# Replacements in a minibinder against a phage protein

The target was a phage protein, possibly a single domain of a larger chain. Its binding site comprised a short N-terminal strand and a helical surface bearing both hydrophobic and polar side chains.

Target sequence: MKITYDEFNKLQEQQRVRDYAHDIYHKLIGLEQLVKRKDKKQIRDMTSFIGSIWDDSVENIEEMIKGE

Starting minibinder, 93 residues: SDYEGYYNQNFTIPLRVPGFAVLVLPFVDYDEDNGGAYTIRAFAWLLDRRERTPTLVGIITTTKPTLREGMREVRRVARRIAKETERKLKAAQ

A model of the two together, with the target as the first chain:
Amino acid sequence: MKITYDEFNKLQEQQRVRDYAHDIYHKLIGLEQLVKRKDKKQIRDMTSFIGSIWDDSVENIEEMIKGE
Amino acid sequence: SDYEGYYNQNFTIPLRVPGFAVLVLPFVDYDEDNGGAYTIRAFAWLLDRRERTPTLVGIITTTKPTLREGMREVRRVARRIAKETERKLKAAQ
Repeated sequence: MKITYDEFNKLQEQQRVRDYAHDIYHKLIGLEQLVKRKDKKQIRDMTSFIGSIWDDSVENIEEMIKGE
Repeated sequence: SDYEGYYNQNFTIPLRVPGFAVLVLPFVDYDEDNGGAYTIRAFAWLLDRRERTPTLVGIITTTKPTLREGMREVRRVARRIAKETERKLKAAQ
């Protein structure tokens, strides 16, 4: 499988997005356990949002590797 | 949760064939539900100095209790892939 250097750079950018989102996601799960009950819902909402960024980056990466 | 945090684990293996190297892009996934194990899916790309197209030369998957153990396995397999790639490049010359 071969891709252009522009596509390869885009793949590495999505890898960085995915890596940061993955890290933030797990840190938000940990933070939720530490905050007061009144704040837990907002933390869960942030986790869900970061999860969507993570999912999108994985989808983009998989499309690039499947040889579009 | 014993999540260890973020690590940029990209690495390059230069080949003995001038102008070629293997760049490895690992995708680390921490599984909170699987006892805190790390699954790494790494893609090994052959880079050609001629500025042709990067070529996928291998996919490595491993699951280990720690990120360090996972990356050790990824590097071990990547060195094997790089050696095979080097042999194929030399045979094509």

A script chose the replacements at each step and applied them to the baseline, the best design so far. All structures and outcomes here were predicted by a structural model and, though plausible, were not verified by experiment.

Step 1. With L25F in place, the binder was predicted to fall far short of the baseline. In the binder's second strand, L25 had nestled against target F8, L11, Q12 and Q15. The variant could not be placed reliably on the target, which suggested that the larger, rigid ring did not fit. Leucine stayed.

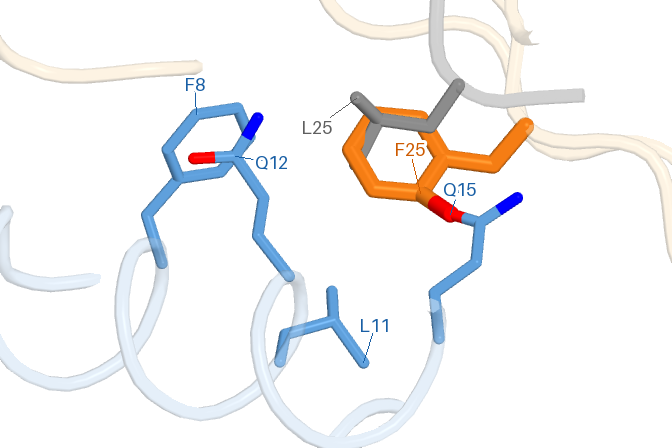
L25F beside target F8, L11, Q12 and Q15, with the old side chain in gray, the new one in orange and target residues in blue. These views use one predicted model apiece and draw its polar contacts as dashes; a bond that most other predictions lack is treated as absent in the text.

Step 2. Following E32K and L56V, predicted binding was much weaker, and both were dropped. Loop residue E32 had hydrogen-bonded to target H26 and rested against it, while L56, in the fourth strand, had met target M1 through packing and a backbone hydrogen bond. No dependable binding arrangement emerged, and the effects of reversing one charge and shortening the other side chain could not be separated.

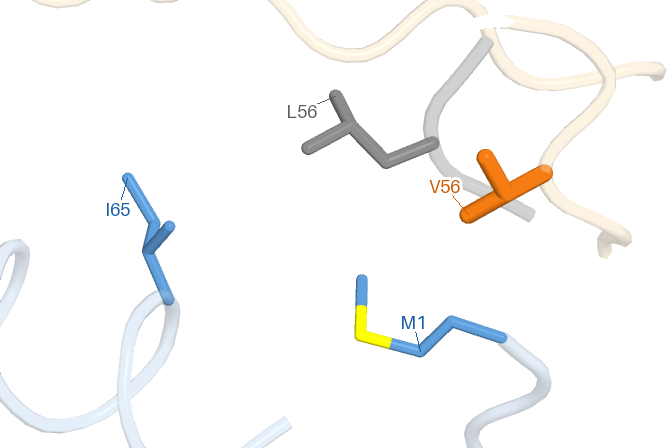
L56V with target M1 and I65.

Step 3. Against the target, the W45Y variant performed far worse than the baseline in the model and was discarded. From the third strand, W45 had covered target M1, I3, F8 and L11. With tyrosine the binder's placement became uncertain, perhaps because a smaller ring with a polar tip could not span that hydrophobic patch.

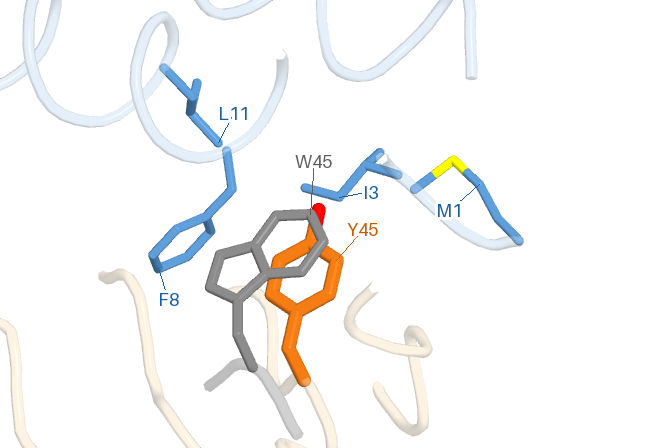
W45Y with target M1, I3, F8 and L11.

Step 4. Swapping in L23K gave a stronger predicted binder, which became the baseline. This second-strand leucine had lain against target F8. Lysine preserved that contact and added a hydrogen bond to target Q12, although binder L25 lost its packing with target Q15. Lysine probably suited this boundary because its carbon chain could cover the ring while its amino group reached a polar partner.

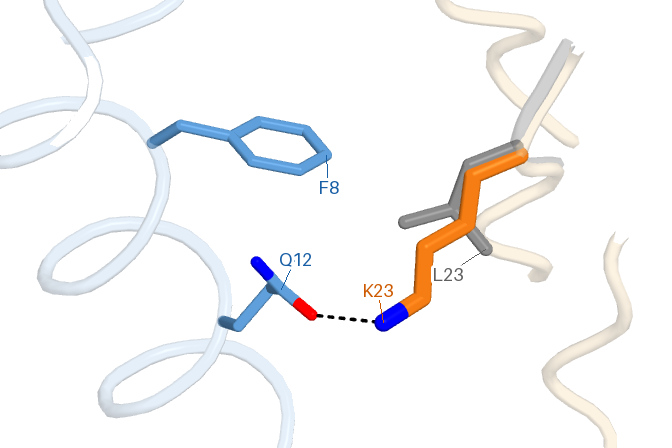
L23K with target F8 and Q12.

Step 5. With T53L in place, the modelled binder appeared to match the baseline. In the fourth strand, threonine had only grazed target K2 and I3, whereas leucine lay against both and target T4. The salt bridge from binder E51 to target K2 disappeared, possibly offsetting the added packing. Threonine was retained.

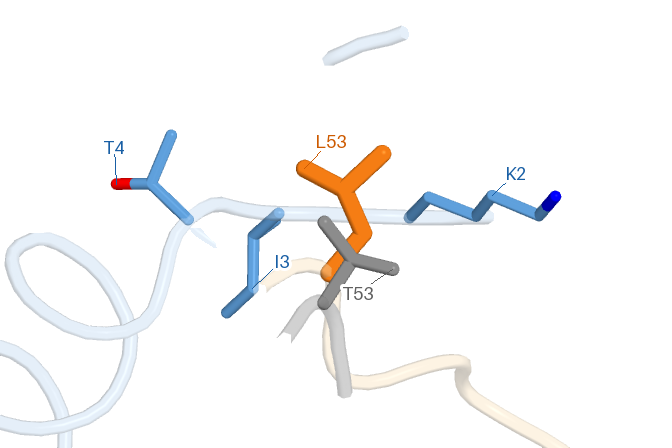
T53L with target K2, I3 and T4.

Step 6. Following Y3K, the binder was predicted to bind far more weakly. The loop tyrosine had hydrogen-bonded to target H22 and D23 and packed against those residues, H26 and K27. Lysine merely brushed target K27, and contact with target D19 passed from binder Y6 to Y7. A flexible chain apparently could not substitute for the ring and hydroxyl, so Y3 stayed.

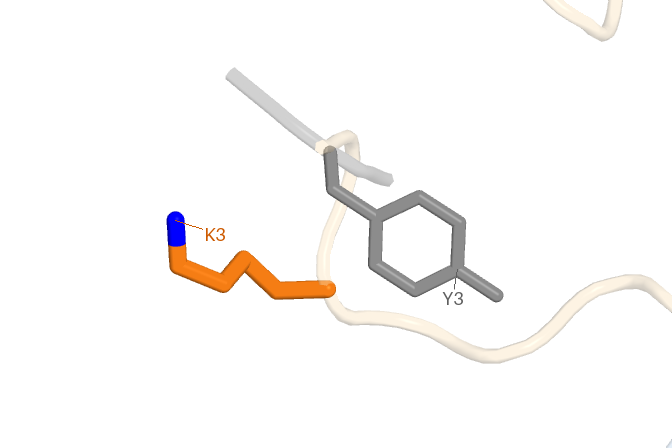
Y3K, with the old binder superimposed on the new pose.

Step 7. The variant carrying Y3D and F27N performed far worse than the baseline in the prediction and was set aside. Aspartate held none of the tyrosine's contacts steadily. In the second strand, F27 had touched target Q15, R18 and I61, but asparagine reached only R18. Binder R41 gained a salt bridge to target E62, while packing around target F8 and L11 thinned. The loss of either ring could have contributed.

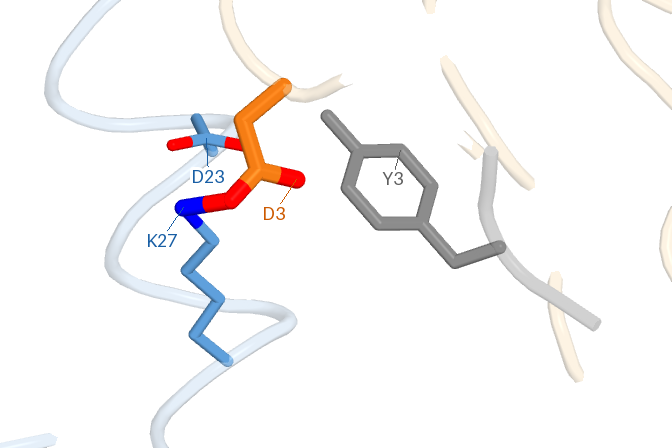
Y3D with target D23 and K27, the old binder overlaid on the new pose.

Step 8. Swapping in V28E left an about equally good predicted binder, and the baseline stood. Both residues hydrogen-bonded to target R18 and H22 through the backbone of the second strand, which probably explained the tolerance for a different side chain. Elsewhere, the backbone of binder S1 gained a bond to target Q33, and binder E51 lost its salt bridge.

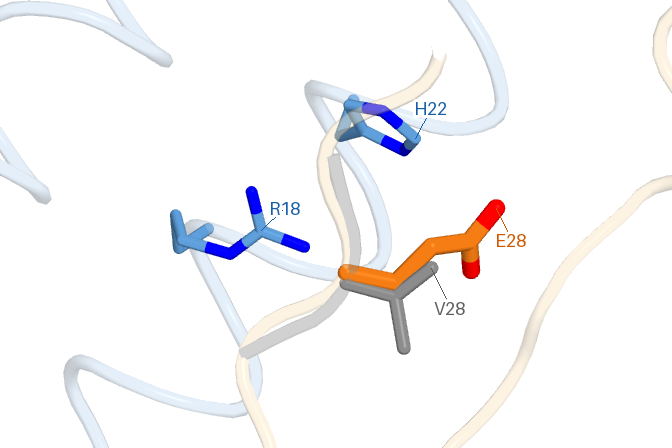
V28E with target R18 and H22.

Step 9. With Y30K in place, the binder was computed to underperform the baseline by a wide margin. Like tyrosine, lysine at this second-strand position made backbone hydrogen bonds to target H22 and H26 and leaned on H26. The contacts therefore did not explain the loss. Tyrosine was kept.

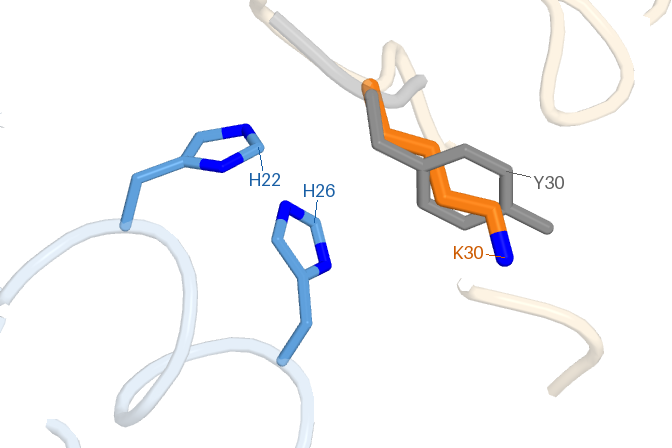
Y30K with target H22 and H26.

Step 10. Following Y30N, modelled binding was weaker, and the replacement was dropped. Asparagine only skimmed target H22 and H26, giving up the tyrosine's bonds and packing. Binder Y3 also stopped packing against both histidines, and binder V28 lost its bond to target H22, suggesting that position 30 helped seat its neighbours.

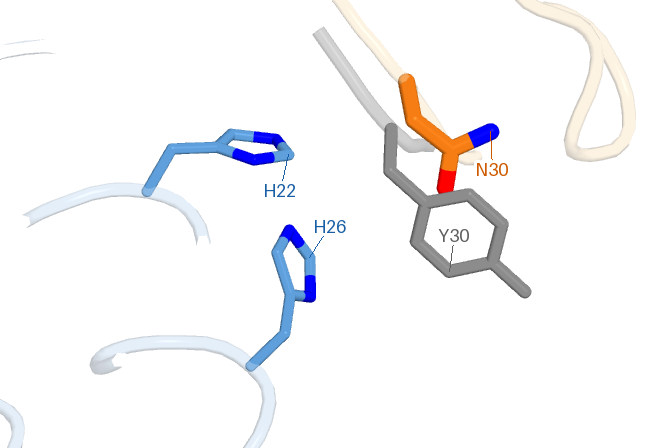
Y30N with target H22 and H26.

Step 11. Against the target, the Y3Q variant was predicted to perform far worse than the baseline. Glutamine replaced the tyrosine's network with glancing contact at target D23 and K27. Binder Y6 and D29 picked up contacts with target H22, evidently without compensating. An ability to hydrogen-bond seemed insufficient without the ring, and Y3 remained.

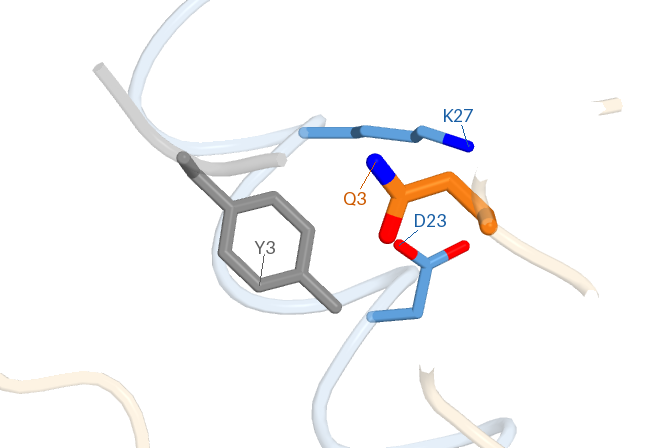
Y3Q with target D23 and K27, the old binder overlaid on the new pose.

Step 12. Swapping in T53N left expected binding about the same, so it was not adopted. Asparagine sat more closely against target K2 and I3 than threonine had, but binder P54 and T55 lost packing with target I3 and K2, respectively. Contact seemed simply to have shifted along the strand.

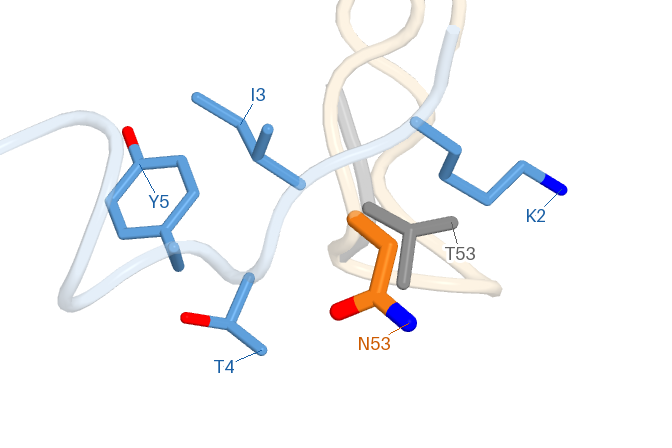
T53N with target K2, I3, T4 and Y5.

Step 13. With G5S in place, the binder was predicted to outbind the baseline and took its place. The loop glycine had scarcely reached target D23, whereas serine hydrogen-bonded to both D23 and K27. A hydroxyl can donate to a carboxylate and accept from an amino group, which likely suited this pair. The gain came despite the loss of the salt bridge from binder E51.

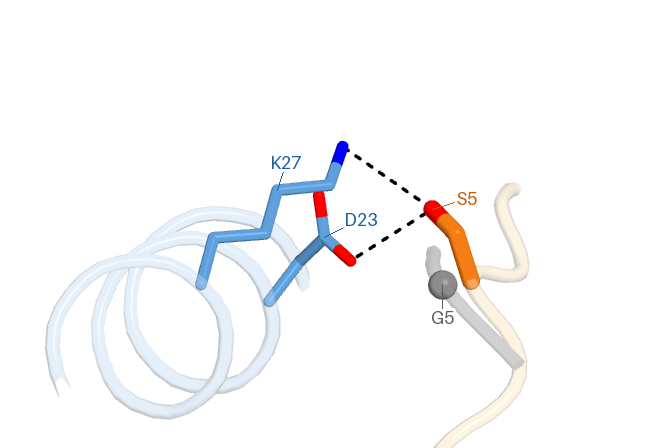
G5S with target D23 and K27.

Step 14. Following S5E and Y30S, computed binding was much weaker, and neither was kept. Glutamate lost the bonds to target D23 and K27, while S30 retained only a faint touch on target H22 from the tyrosine's hold on both histidines. Bonds from binder Y3 to target D23 and binder V28 to target H22 also vanished. This step alone could not apportion the loss.

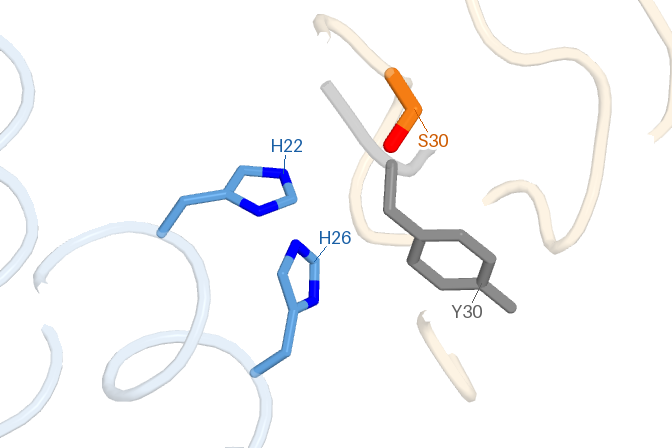
Y30S with target H22 and H26.

Step 15. The variant carrying F43Y and R52K performed on par with the baseline in the model and was not carried forward. In the third strand, either ring rested on target I65. In the fourth, lysine kept the arginine's packing against target Y5 but lost its backbone hydrogen bond, at no evident net cost.

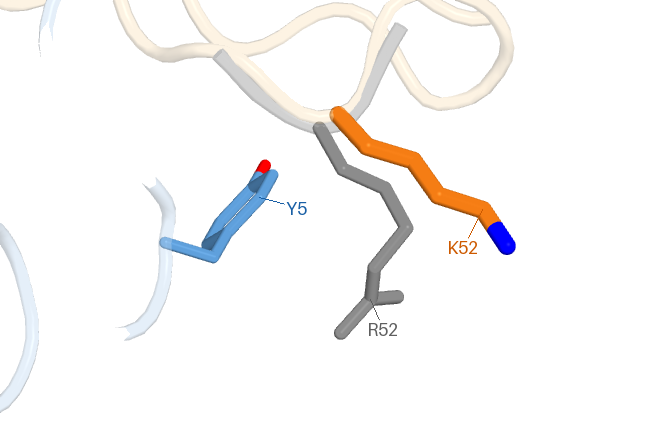
R52K with target Y5.

Step 16. Swapping in E4Q and P54A produced a stronger predicted binder, and both entered the baseline. Binder loop position 4 had no lasting target contact before or after. In the fourth strand, alanine kept the proline's backbone bond to target I3 and packing with F8, but gave up packing with I3 and Y5. The backbones of binder D48 and R49 gained bonds to target Y5, and binder L25 regained target Q15, while binder T55 and L56 lost some packing. Removing the proline ring may have let target Y5 settle differently, though neither replacement was tested alone.

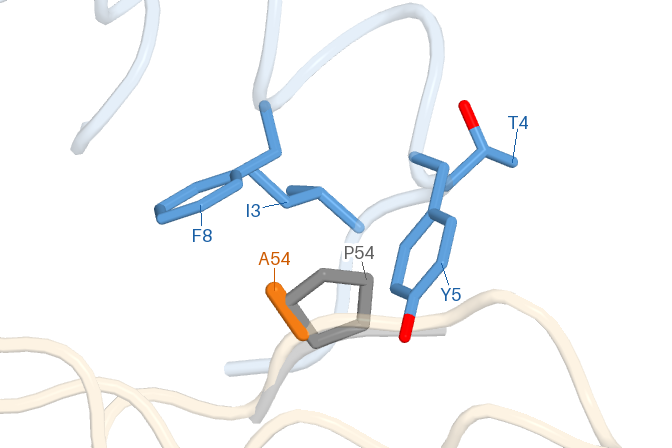
P54A with target I3, T4, Y5 and F8.

Step 17. With S5E in place, the binder was predicted to underperform the baseline, so serine stayed. The bonds to target D23 and K27 disappeared, and glutamate found no stable partner. It was probably too long for the spot, or repelled by target D23.

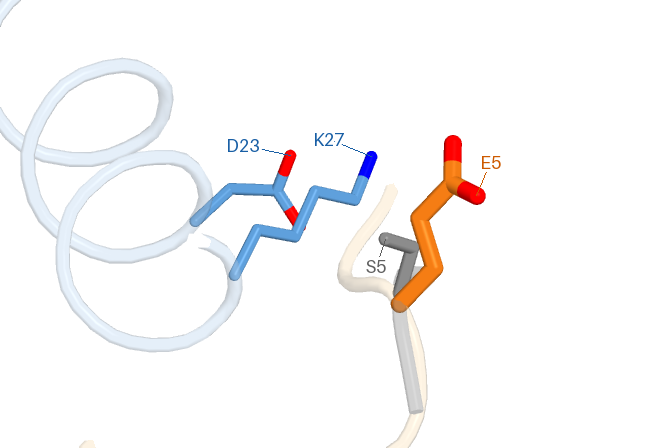
S5E with target D23 and K27.

Step 18. Following L56Y, the binder was expected to bind about as strongly as before, and leucine was retained. Both residues paired with target M1 backbone to backbone, a bond that apparently gained nothing from a larger side chain. Binder L25 lost packing with target L11 and Q15 without a clear penalty.

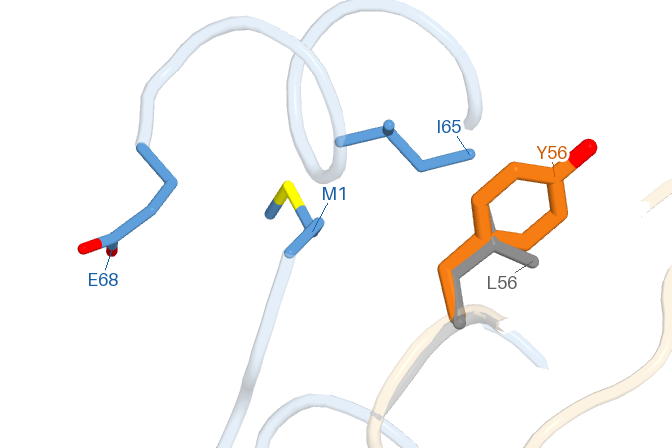
L56Y with target M1, I65 and E68.

Step 19. Against the target, the R52K variant was computed to perform on par with the baseline, which stood. Lysine preserved both the packing and the backbone bond with target Y5, suggesting that either long, basic side chain could serve.

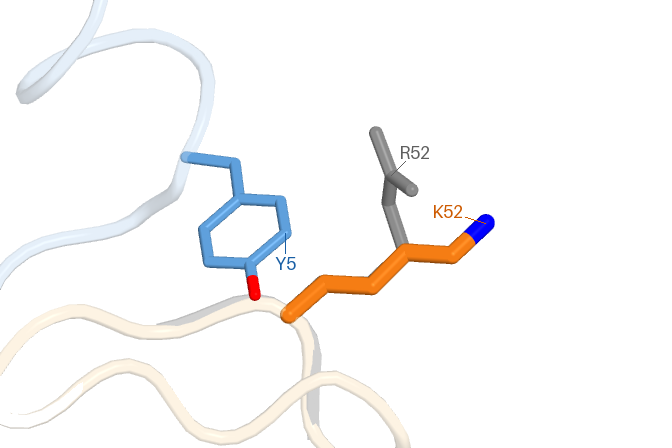
R52K with target Y5.

The best design came from step 16. It carried E4Q, G5S, L23K and P54A, had a confidently modelled interface, and was predicted to be far better than the starting binder.

Final sequence: SDYQSYYNQNFTIPLRVPGFAVKVLPFVDYDEDNGGAYTIRAFAWLLDRRERTATLVGIITTTKPTLREGMREVRRVARRIAKETERKLKAAQ

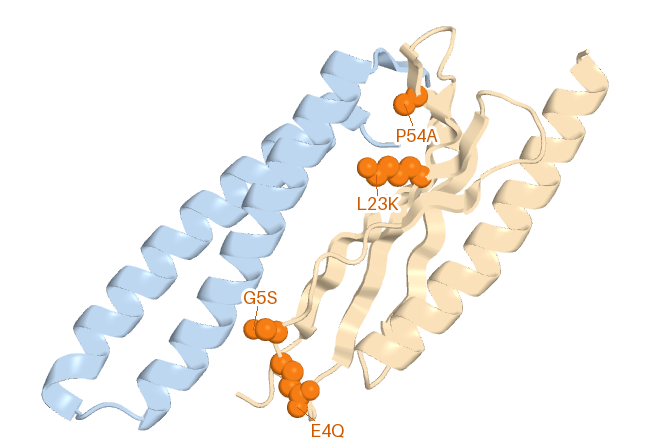
The final complex, with the target in pale blue, the binder in pale orange and side chains that differ from the start as orange spheres.

Around target F8 and L11, the predictions favored closely fitted hydrophobic groups, namely binder L25 and W45, with K23 at the edge reaching target Q12. Along the target's N-terminal strand they favored backbone pairing through binder positions 52, 54 and 56, with alanine at 54 supported only alongside E4Q. Extra packing at binder position 53 brought no clear benefit.

On the polar surface from target H22 to K27, the predictions favored tyrosines at binder positions 3 and 30 and a small hydroxyl-bearing residue at 5, while position 28 accepted valine or glutamate. They argued against enlarging binder L25 to phenylalanine, shrinking W45 to tyrosine, placing glutamate at position 5, or exchanging Y3 or Y30 for a nonaromatic polar or charged residue.